Mutational analysis of a minibinder against a DUF952 protein

The target is a DUF952 domain-containing protein from Chloroflexota, and the sequence used here may represent a single domain of it. Its binding site spans helices, strands and loops, and presents glutamates and arginines alongside aromatic and aliphatic side chains.

Target sequence: MSTIYHLITSSQWELSRQSDNHEAETLTTEGFIHCSGSIEQLLRVANRLYAEKTDMLALSVDRDKLTSQLIEEPSRSGEIYPHIYGPLNVDAVSEILEFVIESGIFIAVKPSASTNNPCN

Starting minibinder, 69 residues: QDAFLRRLIRVLRRFARRNPERAEDAEFYAEWLYRRYQRSPRFRARFAGVDLDELAAEFERRIGEDFDY

In silico complex, binder last:
């Protein structure tokens, strides 16, 4: 599959989209940028880490446009996650997704009505 | 690096002795950390000049976080 997904706050995206690259804090603190390989995986991660948050977005990323190395790595459970080992070039972002939230739970994604996406 | 790995193993052993019920978690985290150290120059740079006690503190802080995704 060519699309991967990156969780980001709306304020972080507003800052990052003004530059050529998004440098998530984890790039420094953990060595890579966290991504999910499917919407199903994205929703599980969002609920595990960010339940009840109302300011989360997901970036749809075209992996074929990445300029940094993408490595698919297993978690402890064996589930495979894509990791970007370097800055995320903003021109690889194809779409901004918002979450559908019900009682603090992320249940789906939808296209952002506010298109801050530099691609499309 | 062999030197970083030796320090990491010392930190892991110290933690596991103090927290035997978390020894498997600690082994997983040490392996995770070392793979990132090998793969990421940015991550490696965080450990330049870091002594054993500083590495131990980082290890203890990180093992409690949800990093595995």
């Amino acid at each position: 599959m060519s699309t991967i997904y990156h969780l980001i706050t709306s304020s972080q995206w507003e800052l990052s989209r003004q530059s050529d690259n998004h440098e998530a804090e984890t790039l420094t603190t953990e060595g890579f940028i966290h991504c999910s390989g499917s919407i199903e995986q994205l929703l599980r991660v969002a609920n595990r880490l960010y339940a009840e948050k109302t300011d989360m977005l997901a970036l749809s990323v075209d992996r074929d446009k990445l300029t940094s190395q993408l490595i698919e790595e297993p978690s402890r459970s064996g589930e495979i996650y894509p990791h970007i080992y370097g800055p995320l070039n903003v021109d690889a972002v194809s779409e901004i997704l918002e979450f559908v939230i019900e009682s603090g739970i992320f249940i789906a994604v939808k296209p952002s009505a506010s298109t801050n996406n530099p691609c499309n | 690096q062999d030197a970083f790995l030796r320090r990491l193993i010392r930190v892991l052993r110290r933690f596991a002795r103090r927290n035997p019920e978390r020894a498997e978690d600690a082994e997983f985290y040490a392996e995770w950390l070392y793979r990132r150290y090998q793969r990421s120059p940015r991550f490696r740079a965080r450990f330049a000049g870091v002594d054993l006690d500083e590495l131990a503190a980082e290890f203890e802080r990180r093992i409690g976080e949800d990093f595995d995704y």

In the starting design, the binder's helix 2 runs past target Arg76, Phe32, Glu73 and Tyr85. Helix 3 lies against the target stretch from Leu27 to Gly31, helix 4 reaches target Glu30, and the C-terminal tail settles near target His34, Arg48 and Leu49. All structures and effects on binding described here are computed, not measured. Every mutation is in the binder, and each mutant is built from and compared with the running best, initially the starting design.

1. Arg36→Glu in helix 2, together with Arg42→Asn in helix 3, makes the modelled interaction much weaker. Arg36 originally forms a salt bridge with target Glu73, rests against Phe32 and Tyr85, and hydrogen-bonds to the latter, while Arg42 pairs with target Glu23 and touches Leu27. The mutant cannot be placed reliably on the target, so its contacts are unknown. Repulsion between the new glutamate and target Glu73 is plausible, although the two mutations are not separated.

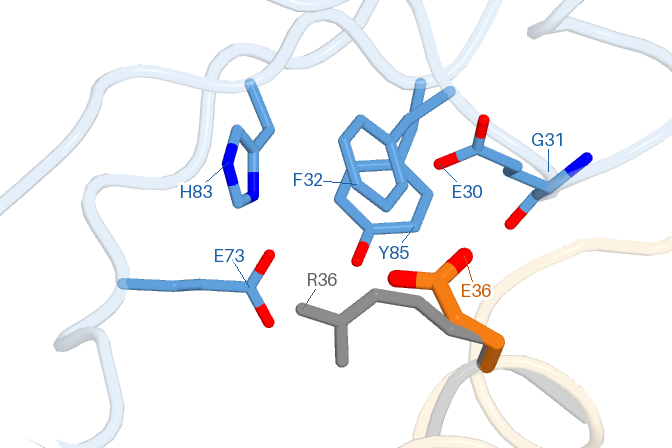
Arg36→Glu overlaid on the earlier design's pose, with the old side chain gray, the new one orange, and target Glu30, Gly31, Phe32, Glu73, His83 and Tyr85 blue. Each close-up shows one of several predicted models, with close polar atoms joined by dashes; the description keeps to bonds found in a majority of the models.

2. With Phe28→Tyr in helix 2, predicted affinity is much higher. Both rings lie against target Arg76, but tyrosine also forms a hydrogen bond to that residue's backbone. The added hydroxyl probably secures an existing contact, outweighing the loss of packing between binder Arg36 and target Tyr85. This mutant becomes the running best.

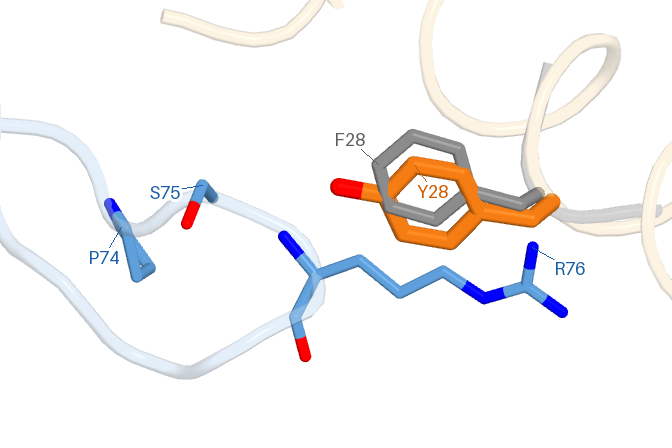
Phe28→Tyr beside target Pro74, Ser75 and Arg76.

3. Combining Arg36→Ser with Arg62→Trp in helix 4 is predicted to be strongly deleterious. Serine hydrogen-bonds to the backbone of target Glu30 but gives up the contacts with Phe32, Glu73 and Tyr85. Tryptophan still leans on target Glu30, without arginine's salt bridge to it or hydrogen bond to the Thr29 backbone. Neighbouring contacts also shift, but lost charge pairing at either position or both is the likeliest cost.

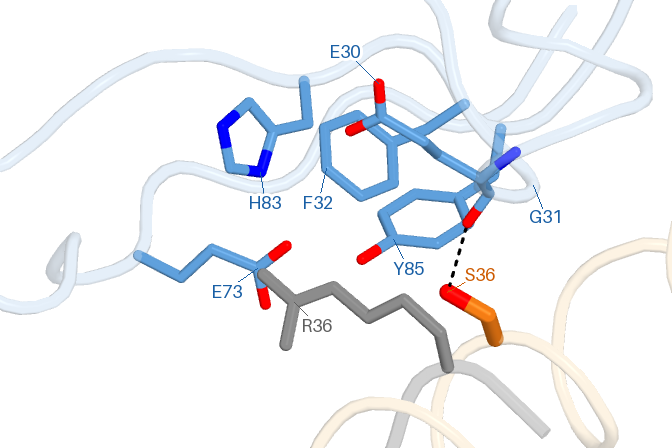
Arg36→Ser among target Glu30, Gly31, Phe32, Glu73, His83 and Tyr85.

4. Arg36→His and Arg42→His together are expected to hurt considerably. His36 lies against target Phe32 and Tyr85 and hydrogen-bonds to Glu73 and Tyr85, and His42 stays on target Leu27. The salt bridges to target Glu73 and Glu23 both disappear. Histidine is shorter than arginine and mostly uncharged at neutral pH, which suggests that packing and hydrogen bonding cannot replace at least one of these ion pairs.

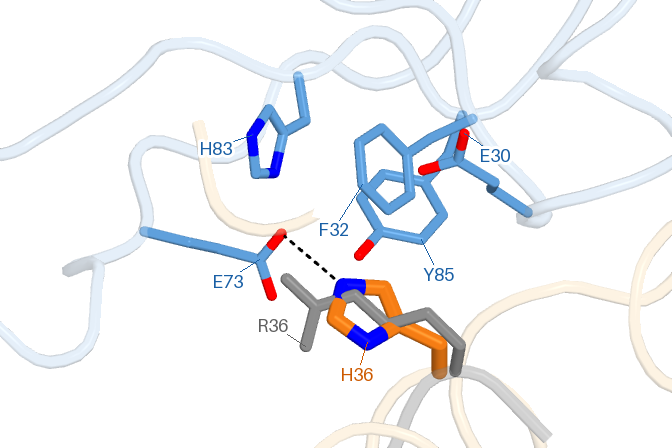
Arg36→His with target Glu30, Phe32, Glu73, His83 and Tyr85.

5. On introducing Phe43→Leu in helix 3, the modelled interaction gets stronger. Phenylalanine covers target Thr29, Glu30 and Gly31, whereas leucine touches only Glu30. A smaller side chain may sit more comfortably here, but the contacts themselves do not explain the gain. Leu43 joins Tyr28 in the running best.

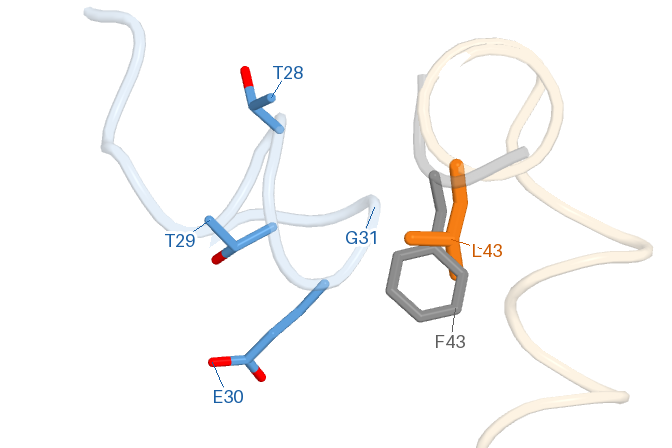
Phe43→Leu next to target Thr28, Thr29, Glu30 and Gly31.

6. Tyr28→Leu paired with Arg42→Gln gives a much lower predicted affinity. Leucine makes no persistent contact, so the ring packing and backbone hydrogen bond to target Arg76 are gone, and binder Asp25 loses its salt bridge to that arginine too. Glutamine keeps target Leu27 but releases Glu23. Given the earlier benefit of Tyr28, the loosened hold on target Arg76 probably contributes, though its share is not isolated.

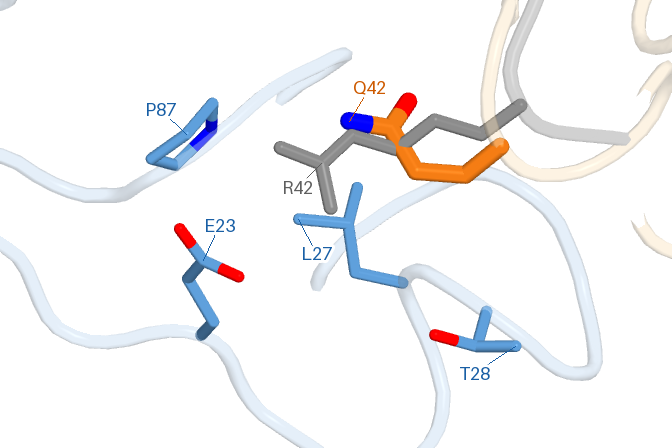
Arg42→Gln with target Glu23, Leu27, Thr28 and Pro87.

7. Trp32→Lys in helix 2 is predicted to be deleterious. The indole rests on target Glu30 and Phe32, while lysine finds no stable partner despite the nearby carboxylate. New contacts from binder Phe67 to target Val45 and Arg48 do not make up the difference. This position appears to need a broad packing surface more than a positive charge.

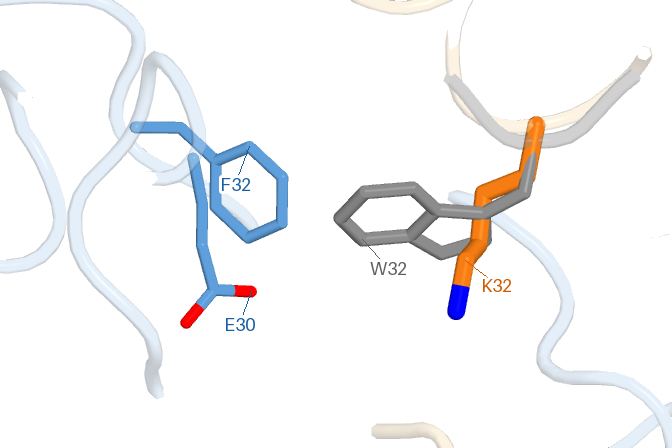
Trp32→Lys beside target Glu30 and Phe32.

8. When Arg39→Trp in helix 2 accompanies Tyr69→Asp at the C-terminus, the modelled interaction gets far weaker. Tryptophan retains neither arginine's salt bridge with target Glu73 nor its packing against Ile71 and Tyr85. Asp69 preserves the hydrogen bonds from its backbone to target His34 and His83, still touches Tyr81, and gains a salt bridge with Arg48. However, the ring's packing against target His34, Val45 and Leu49 is lost. Either mutation could account for the decline, and the new ion pair does not offset it.

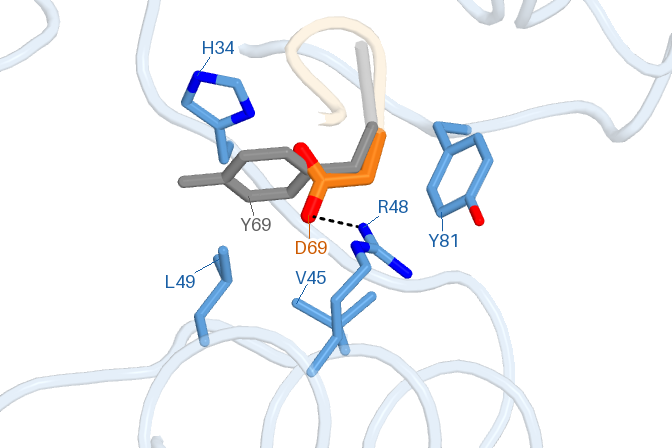
Tyr69→Asp among target His34, Val45, Arg48, Leu49 and Tyr81.

9. Arg36→Met alone is expected to hurt greatly. Methionine reproduces arginine's packing against target Phe32 and Tyr85 but cannot form the salt bridge with Glu73, and binder Ser40 also slips off target Tyr85. Because a long, flexible side chain remains, the result points to charge as the missing feature. That reading also fits the mutants carrying glutamate, serine or histidine here.

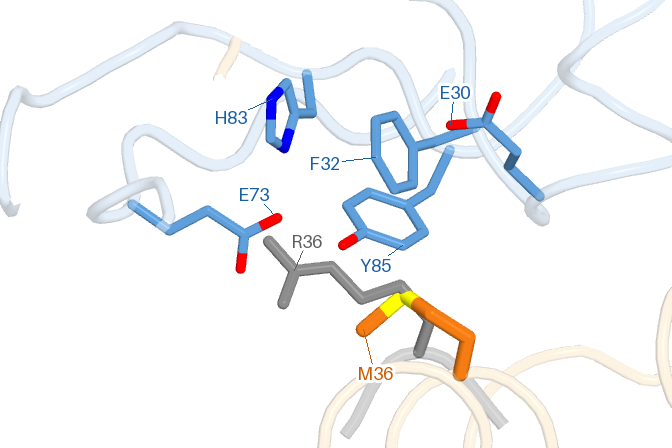
Arg36→Met with target Glu30, Phe32, Glu73, His83 and Tyr85.

10. For Arg42→Lys with Leu43→Thr, predicted affinity is much lower. Lysine stays against target Leu27 but, although positive, does not pair with Glu23. Threonine only grazes target Glu30 and Gly31, where leucine packs against Glu30. A short, polar, β-branched residue may cover this surface poorly, but the neighbouring mutation could also contribute.

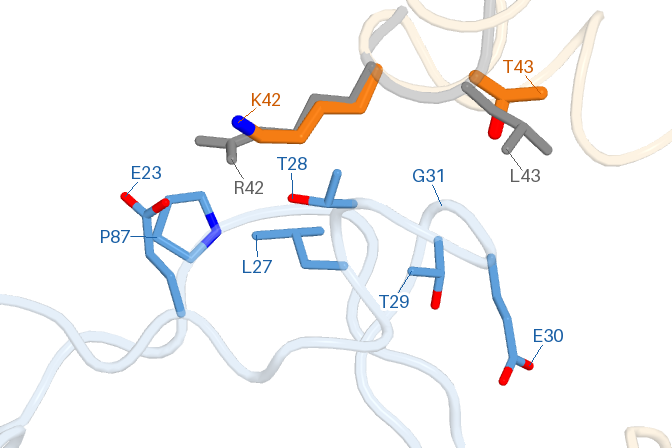
Arg42→Lys and Leu43→Thr with target Glu23, Leu27 through Gly31, and Pro87.

11. Arg39→Lys is predicted to be neutral. Lysine maintains the salt bridge with target Glu73 and the packing against Tyr85, giving up the contact with Ile71. A positive charge on a long side chain thus seems sufficient here, with no particular need for a guanidinium group. The running best keeps Arg39.

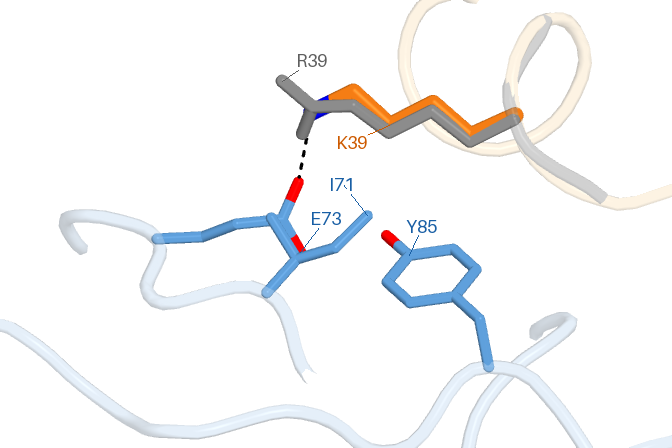
Arg39→Lys near target Ile71, Glu73 and Tyr85.

12. Glu24→Asp in helix 2 leaves the modelled interaction essentially unchanged. Glutamate only brushes target Arg76, whereas aspartate hydrogen-bonds to it through the binder's backbone. Meanwhile, binder Arg39 loses contact with target Ile71. These changes may be minor or may cancel, and the mutation is not carried forward.

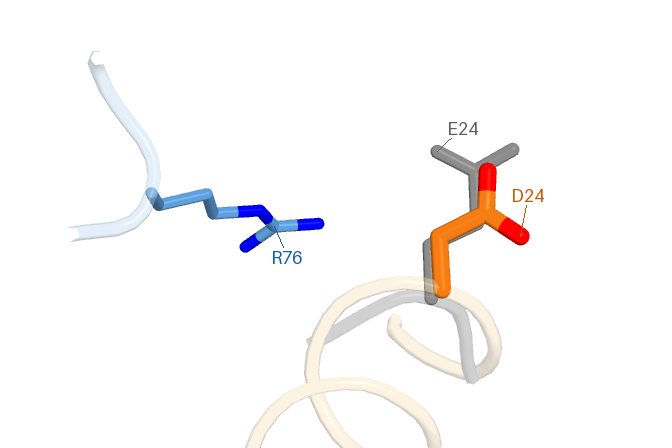
Glu24→Asp beside target Arg76.

13. Asp25→Glu in helix 2, combined with Arg62→Asp, is predicted to be highly deleterious. In the running best, Asp25 pairs with target Arg76 and Arg62 with target Glu30. No dependable binding arrangement emerges for the mutant, so any explanation is tentative. Asp62 could be repelled by target Glu30, and the longer Glu25 could disturb the fit around target Arg76.

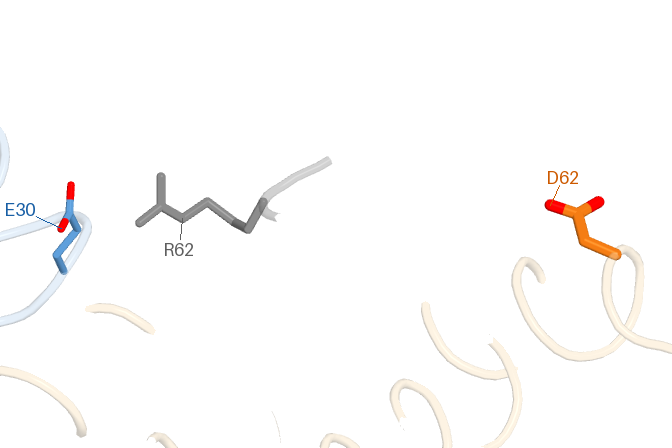
Arg62→Asp overlaid on the earlier design's pose, with target Glu30.

14. After Arg62→Lys, predicted affinity is about the same. Lysine both lies against target Glu30 and forms a salt bridge with it, as arginine does. The two cations appear interchangeable, although so conservative an exchange does not test whether the charge is needed. The running best is unchanged.

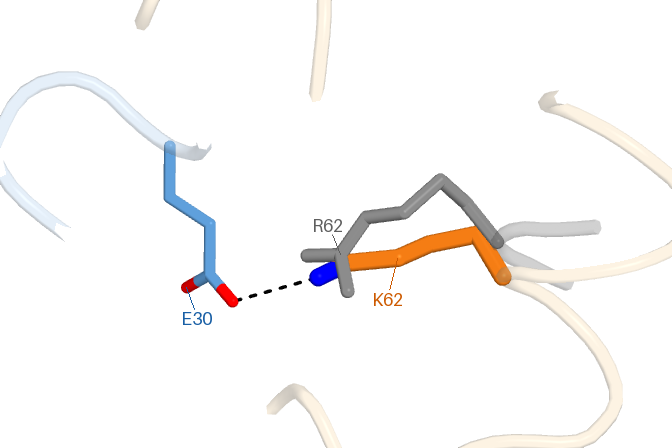
Arg62→Lys next to target Glu30.

15. Arg42→Tyr is expected neither to help nor to hurt. Tyrosine keeps the packing against target Leu27 and drops the salt bridge with Glu23, while binder Leu43 gains contact with target Gly31. That salt bridge therefore looks dispensable, which shifts suspicion towards the partner mutations in the earlier double mutants involving position 42. Tyr42 is not adopted.

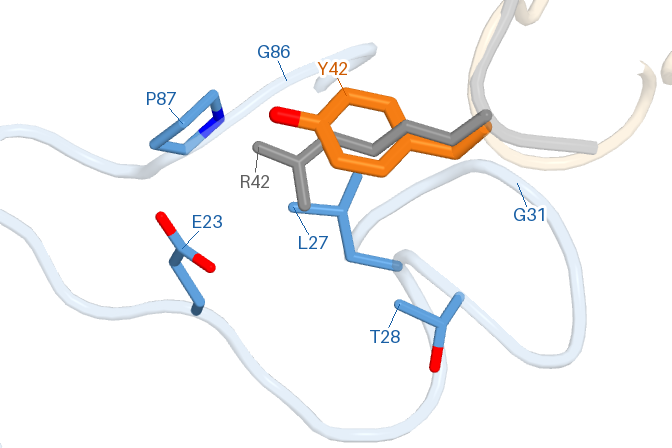
Arg42→Tyr among target Glu23, Leu27, Thr28, Gly31, Gly86 and Pro87.

16. Arg42→His together with Arg62→Ala is predicted to be beneficial. Histidine remains on target Leu27 without pairing with Glu23, and alanine no longer reaches target Glu30. Binder Leu43 gains packing against target Gly31, but it also does so in neutral mutants, so the contacts do not account for the improvement. Neither mutation can be credited alone, and both enter the running best. The tolerance of His42 here suggests that His36 is the main liability in mutant 4.

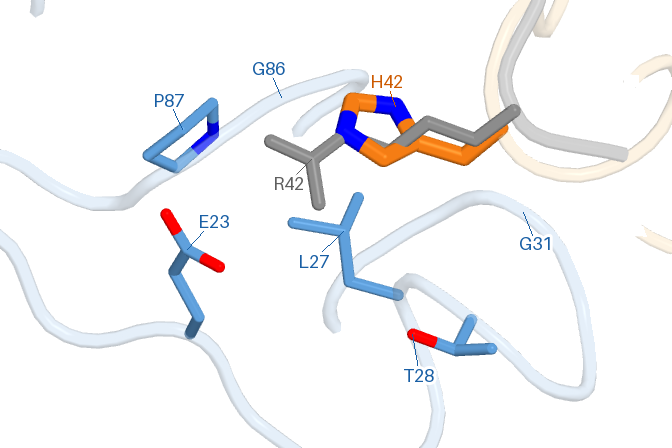
Arg42→His among target Glu23, Leu27, Thr28, Gly31, Gly86 and Pro87.

The best design overall is mutant 16, which carries Phe28→Tyr, Arg42→His, Phe43→Leu and Arg62→Ala. Its interface is modelled with confidence, and its predicted affinity is much higher than that of the starting design.

Final sequence: QDAFLRRLIRVLRRFARRNPERAEDAEYYAEWLYRRYQRSPHLRARFAGVDLDELAAEFERAIGEDFDY

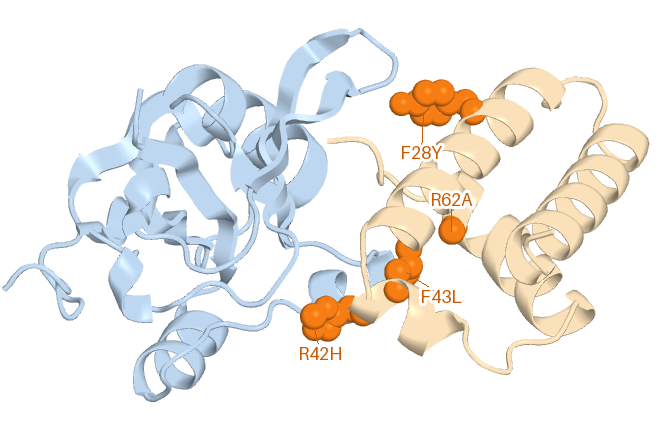
The whole final complex, with the target pale blue, the binder pale orange, and side chains that differ from the start as orange spheres.

Taken together, the predictions favour a binder anchored through helix 2. Position 28 is best served, among the residues tried, by tyrosine, which packs against target Arg76 and hydrogen-bonds to its backbone while binder Asp25 pairs with its charge. Position 32 prefers tryptophan to lysine over target Glu30 and Phe32. Position 36 favours arginine, combining a salt bridge to target Glu73 with packing against Phe32 and Tyr85, and position 39 can engage the same glutamate with arginine or lysine.

Beyond this helix, the predictions favour leucine at position 43 against target Glu30 and Gly31. They are also consistent with keeping binder Tyr69 against target His34, Val45, Leu49 and Tyr81, although it is altered only in a double mutant. Positions 42 and 62 can do without their salt bridges, and every position 42 residue with a reliable model retains contact with target Leu27. The clearest changes to avoid are removing the charge at position 36 and replacing the ring at 32 with lysine. On the less direct evidence of paired mutations, the predictions also disfavour leucine at 28, tryptophan at 39, threonine at 43, and aspartate at 62 or 69.